Client: My target is a BON domain-containing protein from Gemmatimonadota, with this sequence: MMTPRVLLQTAYLALVLTAAGCAPRPRPSALVDRSQDERIRREVEARLVSEPSVDASRVRVVVNGGEVQLQGAVRGMGALQCAMTNAQLVRGVRLVIDLLVLERGPATAQCLAPRPAQPAATGAARGR

The starting design is a 79-residue minibinder: QKTPEEAFDIMAKAYEEFKRILRAAGIKDDAKKIALREEFFSYFREYFSPKGGPASPEDQEEAYKKIKELFERIRKLAQ

A model of the two together, with the target as the first chain:
Amino acid sequence: MMTPRVLLQTAYLALVLTAAGCAPRPRPSALVDRSQDERIRREVEARLVSEPSVDASRVRVVVNGGEVQLQGAVRGMGALQCAMTNAQLVRGVRLVIDLLVLERGPATAQCLAPRPAQPAATGAARGR
Amino acid sequence: QKTPEEAFDIMAKAYEEFKRILRAAGIKDDAKKIALREEFFSYFREYFSPKGGPASPEDQEEAYKKIKELFERIRKLAQ
């Protein structure tokens, strides 16, 4: 009745229940807030999937403390800029880091996301 | 005259140099880094025609000059 196998199974089950209570939450780094990172990753990925100029299957999105790294490859500067813009527009993104390989392709591309406003020409007489 | 492939290679190298210079400058203001990147992109686009081939040699020379001036401005921000 109380075989070694049954005792081992009972102890294993009790250990699992105890372990669940002993790991209630991982403590984050004191200096890095990662509470929004999974939402940011999902939203950046969803934006990239919606862009015709960006092959989202070739782009990996890594988020740490609101910093977004884009890894992989894009074809042309237009697609690169479009991917960067989409990531930057997600709420809570602090910075986008380009770790993409830029492959040959169009210098411009249609991008559904609005381009960030460019700064006005510097100084009077443009070329100041 | 540059071929489309040569024009792309020149500008891709310029973008890699831009990233190195921007990182070396140590700028902490994220909004300023975004604005500098957008300025570089505008000059990158000027290097090509609206249809994607190389721009005229004159337009390419002007765009590249603007890029070099941008690099010097960024180096000065680094002190």

How does it sit?

Consultant: The structures and binding effects here are all computed, so treat them as plausible estimates rather than measurements. The binder's first two helices form the interface. On helix 1, Phe8 lies against target Leu102, Glu103 and Arg104, and that arginine also touches Glu5 and forms a salt bridge with Asp9. Tyr15 rests on target Met77 and Leu80 and hydrogen-bonds to target Asp98, which pairs with Lys19.

On helix 2, Asp30 pairs with target Arg94. Ile34, Arg37, Phe41, Phe44 and Arg45 line a target helix bearing Met77, Gln81, Met84 and Gln88. Each candidate is compared with the baseline, the best design so far.

Client: What happens with Glu5Phe, Phe8Tyr and Phe41Tyr?

Consultant: Computed binding goes down sharply. An acid beside target Arg104 disappears, and the rings facing target Leu102 and Met77 gain hydroxyls, which may be costly to bury. No reliable pose emerges to show which matters.

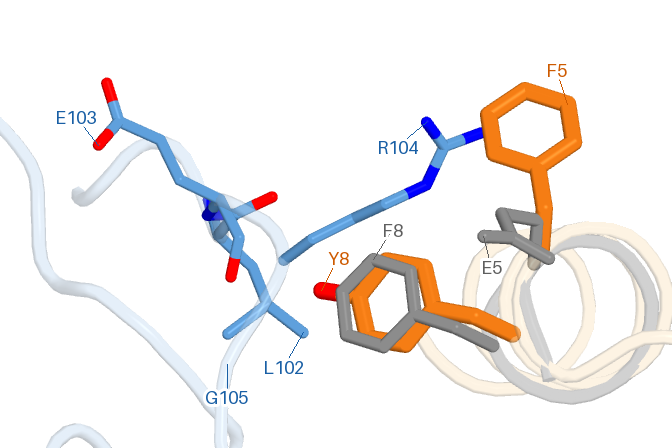
Phe8Tyr and Glu5Phe overlaid on the baseline pose near target Leu102 to Gly105, with old side chains gray, new ones orange and target residues blue. In every panel, a dashed line is a polar contact in that particular model; only those that persist from model to model count as bonds in the text.

Client: And Lys19Leu alone?

Consultant: It is predicted to bind far worse. Leucine cannot replace the salt bridge to target Asp98, and the binder's placement becomes uncertain, suggesting that this charge pair anchors helix 1.

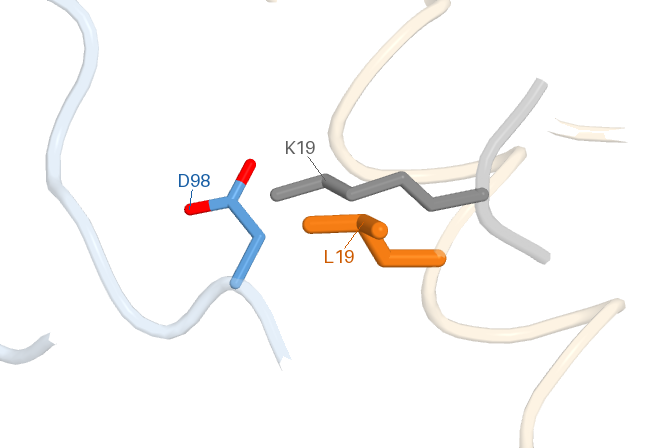
Lys19Leu beside target Asp98.

Client: How about Asp9Glu, Tyr15Asn and Arg37Val?

Consultant: That set is computed to be highly unfavorable, with no dependable pose. Position 9 keeps its charge, but the smaller residues at 15 and 37 probably give up packing on target Met77, Leu80 and Met84.

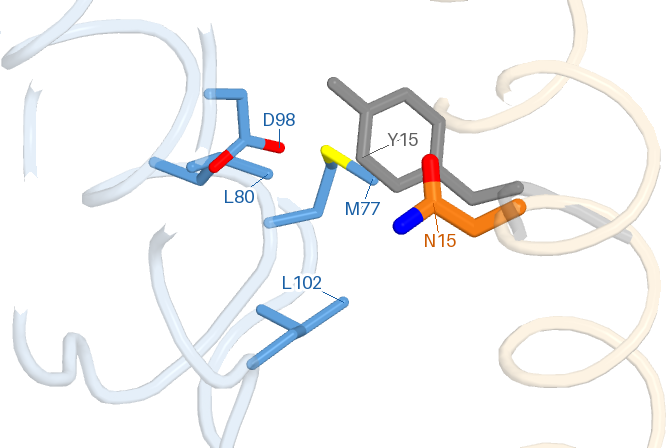
Tyr15Asn on the baseline pose, with target Met77, Leu80, Asp98 and Leu102.

Client: What does Phe8Lys do?

Consultant: Computed binding falls steeply. The ring against target Leu102 gives way to a positive charge near target Arg104. Lost packing and repulsion are both plausible, though the modelled complex is too uncertain to tell.

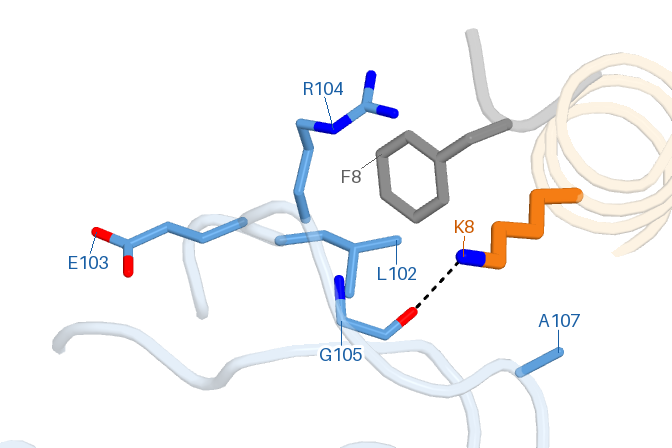
Phe8Lys near target Leu102, Glu103 and Arg104.

Client: And Phe8Leu with Lys19Arg and Phe48Asp?

Consultant: This candidate is predicted to bind much more weakly and finds no clear placement. Arginine preserves the charge facing target Asp98, but aromatic rings vanish beside target Leu102 and Ala107, presumably reducing nonpolar contact.

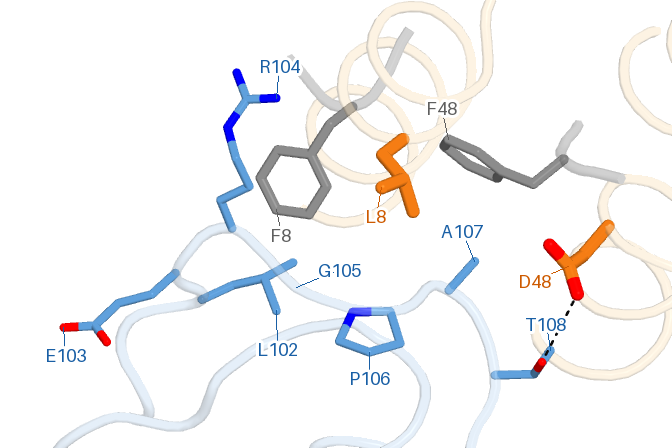
Phe8Leu and Phe48Asp along target Leu102 to Thr108.

Client: What about Phe8Trp, Ala35Ser and Phe41Met?

Consultant: It is predicted to bind worse. Trp8 keeps target Leu102, reaches Gly76 and hydrogen-bonds to the Gly105 backbone, but leaves Glu103 and Arg104. Met41 still meets target Met77 and Gln81, while Ser35 loses a faint touch on target Pro119. The new contacts apparently fail to compensate.

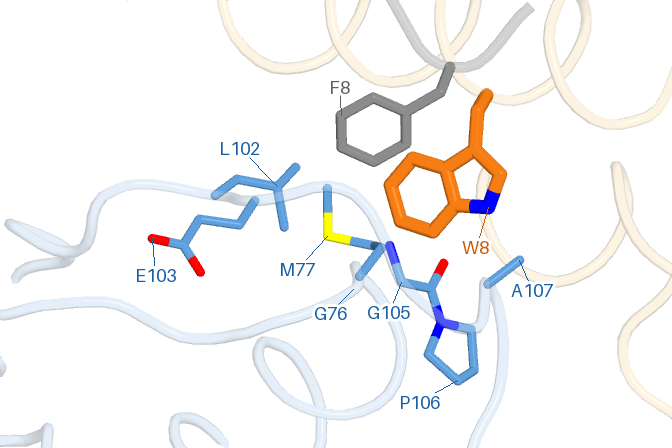
Phe8Trp among target Gly76, Leu102, Glu103 and Gly105.

Client: How do Glu5Asn, Phe8Tyr and Arg37Asn fare?

Consultant: They are computed to be very unfavorable. They alter side chains against target Arg104 and shorten one on target Met84. Without a trustworthy pose, the cause stays open.

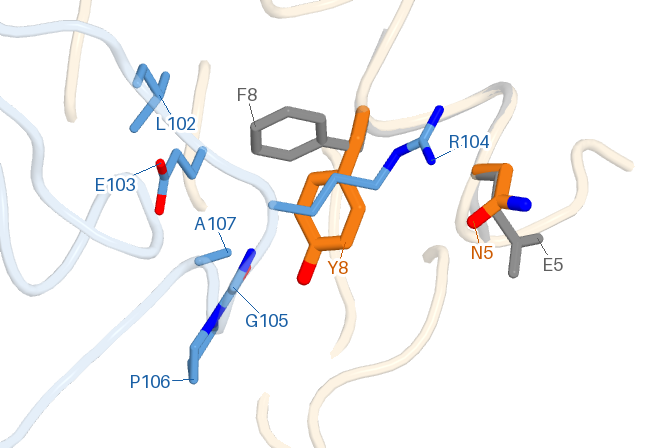
Phe8Tyr and Glu5Asn on the baseline pose, beside target Leu102 to Ala107.

Client: And Asp9Tyr by itself?

Consultant: Computed binding drops a long way, and the pose becomes unreliable. Neutral tyrosine cannot form the salt bridge with target Arg104, so the acid seems important here.

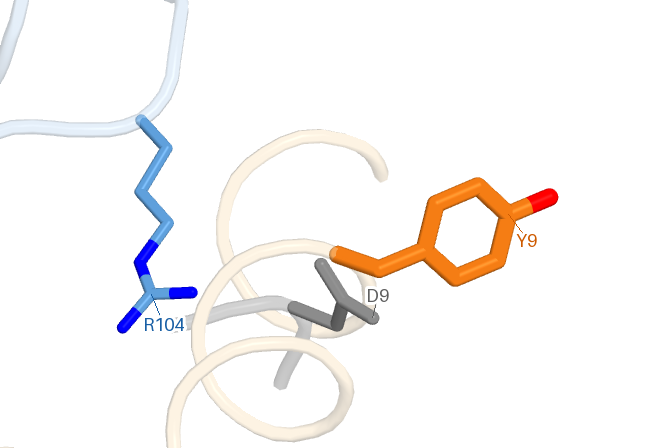
Asp9Tyr next to target Arg104.

Client: What comes of Ile34His, Ala35Tyr and Arg37Trp?

Consultant: The candidate is predicted to bind more weakly. His34 still meets target Gln88, Trp37 lies on target Met84 and Asp98, and Tyr35 finds no lasting partner. The binder shifts, perhaps to accommodate the bulkier helix 2.

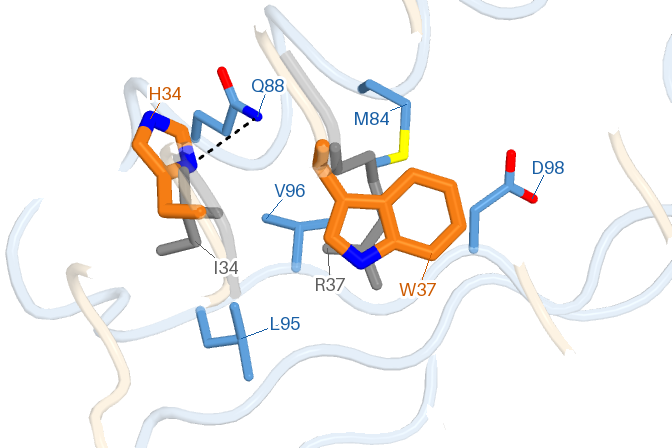
Arg37Trp and Ile34His near target Met84, Gln88 and Asp98, with the old binder overlaid on the new pose.

Client: And Phe8Met, Tyr15Phe and Phe44Leu?

Consultant: Together they are predicted to bind far worse, with no credible pose. All are hydrophobic, but Phe15 lacks the hydroxyl that bonds to target Asp98, and rings disappear beside target Leu102 and Met77. Hydrophobicity alone seems insufficient.

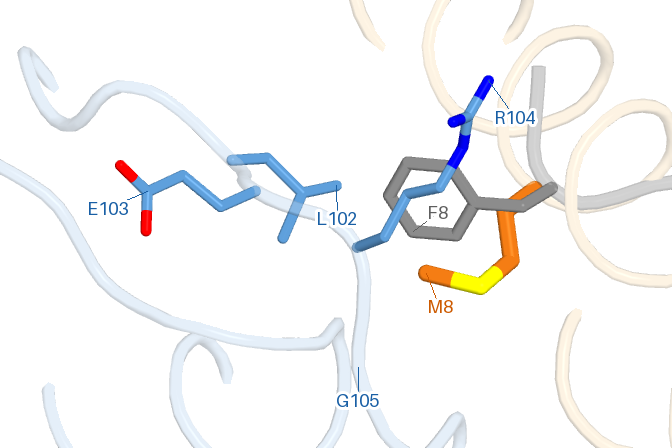
Phe8Met on the baseline pose, against target Leu102 to Gly105.

Client: What does Ser49Met do?

Consultant: Computed binding goes up, making this the baseline. The serine, in the loop after helix 2, has no stable contact, whereas methionine just reaches target Thr108. The longer nonpolar chain may add packing at the edge, though so light a touch is a thin explanation.

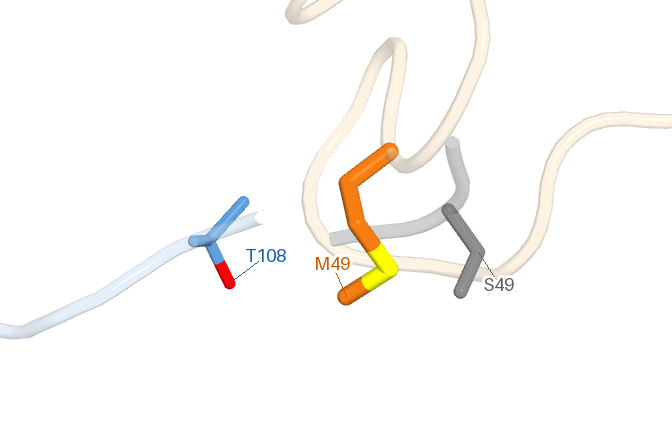
Ser49Met near target Thr108, with the old binder overlaid on the new pose.

Client: From there, what about Arg37Lys, Glu38Tyr and Arg45Lys?

Consultant: They are computed to be strongly unfavorable, leaving the placement unresolved. In this baseline, Arg37 hydrogen-bonds to target Gln88 and the Val96 backbone, and Arg45 to target Gln81 and Gln118. Lysine keeps the charge but may not reproduce the bonds of arginine's broad tip. Tyrosine beside target Pro116 could also contribute.

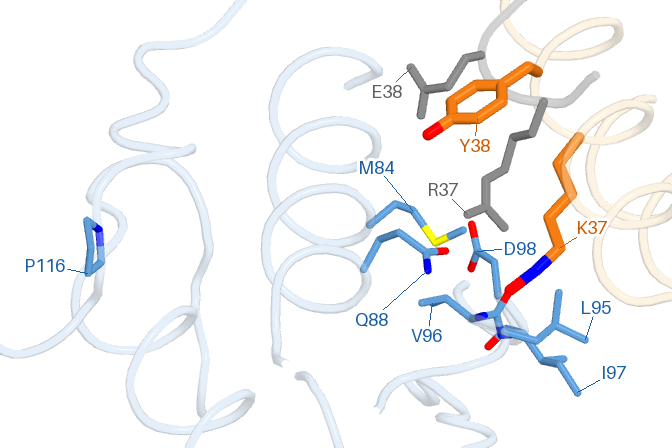
Arg37Lys and Glu38Tyr with target Met84, Gln88, Val96 and Pro116.

Client: And Lys2Leu, Lys32Leu and Phe44Ser?

Consultant: This candidate is predicted to bind better, and all three join Met49 in the baseline. Positions 2 and 32 make no persistent contact before or after, and Ser44 only grazes target Met77, where phenylalanine packed. Phe41 gains target Met84, while Tyr15 loses target Met77. Repacking may help, but the contacts do not clearly explain the gain.

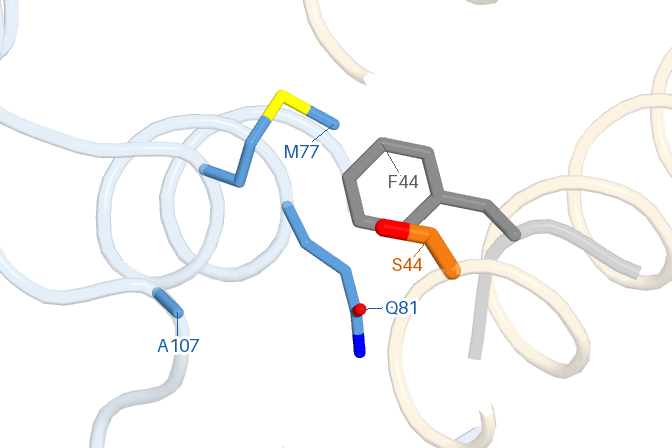
Phe44Ser near target Met77, Gln81 and Ala107.

Client: How about Gly26Glu, Ile34Thr and Glu38Asp?

Consultant: The result is predicted to bind more tightly and becomes the baseline. Ile34 lay against target Gln88 and Leu95; threonine leaves the leucine but adds a hydrogen bond to the glutamine. Asp38 sits more firmly on target Pro116, Phe41 gains target Leu80, and Glu26, in a loop, has no regular partner. Matching a hydroxyl to an amide plausibly helps, though no substitution is isolated.

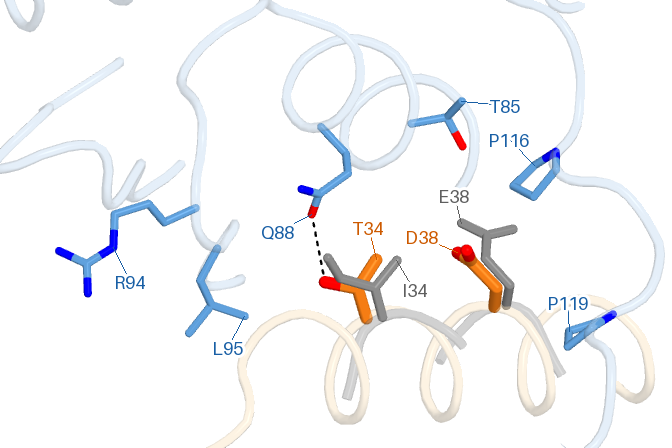
Ile34Thr and Glu38Asp with target Gln88, Leu95 and Pro116.

Client: What happens with Phe8Tyr, Asp30Phe and Lys66Trp?

Consultant: Computed binding goes down greatly. Tyr8 adds a hydrogen bond to the backbone of target Glu103, Phe30 spreads over target Gln88 and Val93 to Leu95, and Trp66 on helix 3 reaches target Gly127. However, the binder shifts, losing the salt bridge to target Arg94 and Thr34's hydrogen bond. Those losses may outweigh the additions.

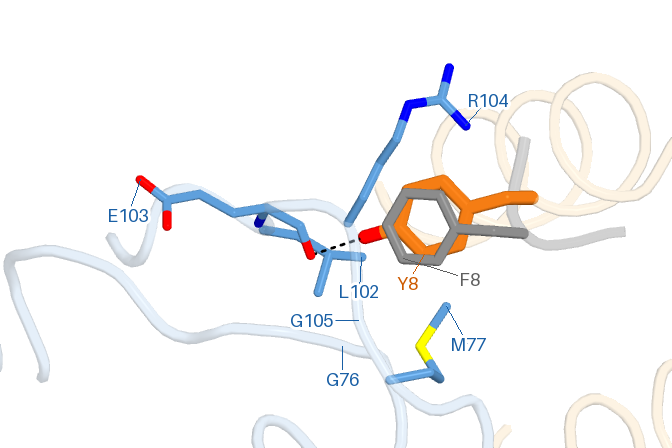
Phe8Tyr beside target Leu102, Glu103 and Arg104.

Client: And Phe40Leu alone?

Consultant: It is predicted to bind much worse. Phe40 only brushes target Met77, and leucine loses that touch. Yet the binder moves: Asp9 and Asp30 lose their salt bridges, although Glu5 gains one with target Arg104. The ring may support the binder's own shape.

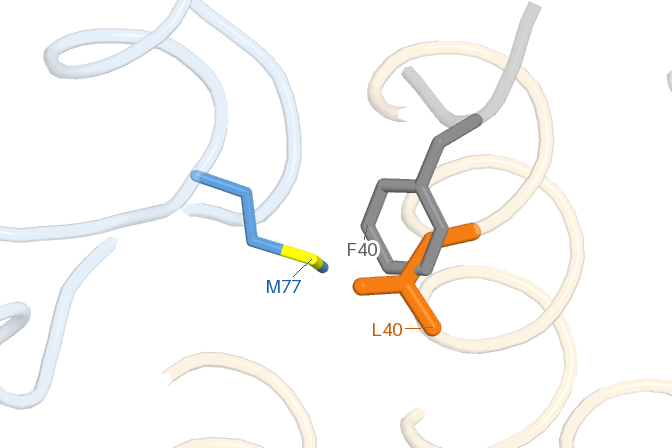
Phe40Leu near target Met77.

Client: What about Tyr15Gly, Arg37Asp and Arg73Phe?

Consultant: That combination is computed to be severely unfavorable, with no convincing pose. Glycine removes the side chain meeting target Leu80 and Asp98 and may loosen helix 1. Aspartate cannot donate Arg37's hydrogen bond to the backbone of target Val96. Arg73, on helix 3, only skims target Ala124 in the baseline.

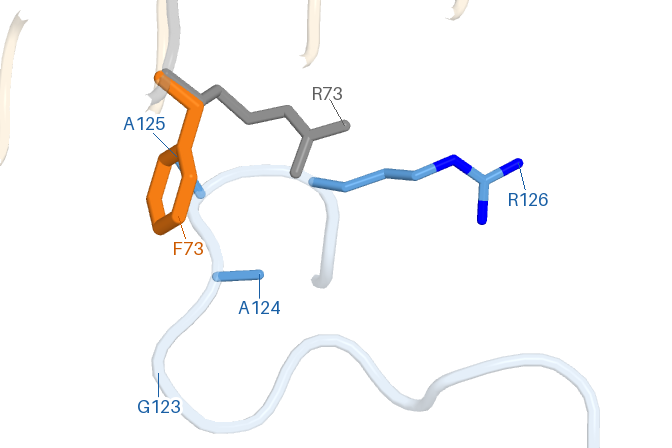
Arg73Phe on the baseline pose, near target Gly123 to Arg126.

Client: And Asp30Leu, Asp38Ile and Arg45Asn?

Consultant: This candidate is predicted to bind far more weakly. Leu30 touches target Arg94 without a salt bridge, Ile38 leaves target Pro116, and Asn45 meets target Thr108 instead of bonding to Gln81. The pose shifts and Arg37 loses its backbone bond, so lost polar anchoring is a likely cause.

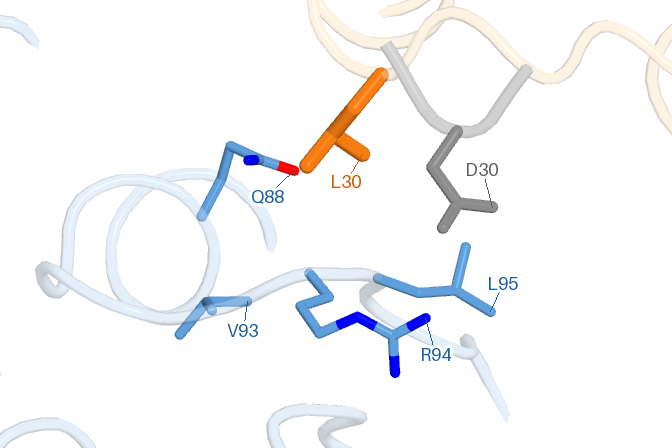
Asp30Leu among target Gln88, Val93, Arg94 and Leu95.

Client: Which design comes out best?

Consultant: The one carrying Lys2Leu, Gly26Glu, Lys32Leu, Ile34Thr, Glu38Asp, Phe44Ser and Ser49Met. It is predicted to bind far better than the start, with a confidently modelled interface: QLTPEEAFDIMAKAYEEFKRILRAAEIKDDALKTALRDEFFSYSREYFMPKGGPASPEDQEEAYKKIKELFERIRKLAQ

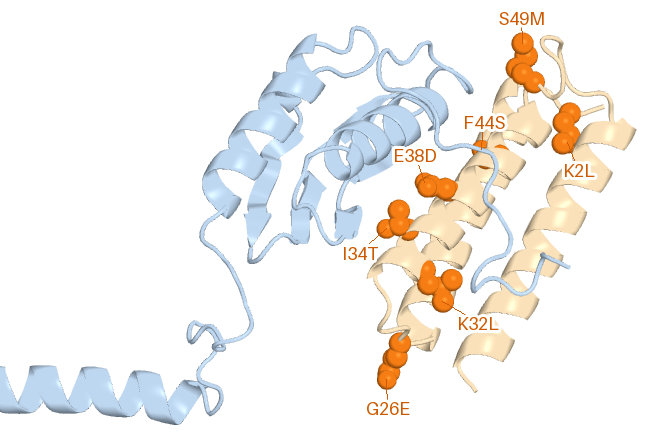
The final complex, with the target pale blue, the binder pale orange and side chains that differ from the start as orange spheres.

Client: So what does this target want from a binder?

Consultant: The predictions favor aromatic packing flanked by matched charges. Single substitutions give the clearest support: phenylalanine at 8 against target Leu102 to Arg104, an acid at 9 for target Arg104, lysine at 19 for target Asp98, and phenylalanine at 40, possibly as a structural support. Methionine is favored over serine at 49, near target Thr108.

Combined substitutions point less directly to Tyr15 bonding with target Asp98, Asp30 pairing with target Arg94, and Phe41 covering target Leu80, Gln81 and Met84. They also favor arginines at 37 and 45, bonding to the target's Val96 backbone and Gln81, and accommodate small polar or acidic residues at 34, 38 and 44.

The predictions argue against trading salt bridges for hydrophobic bulk, replacing Phe8, or crowding helix 2 with large rings. Extra contacts are not expected to help when the binder gives up its existing anchors to make them.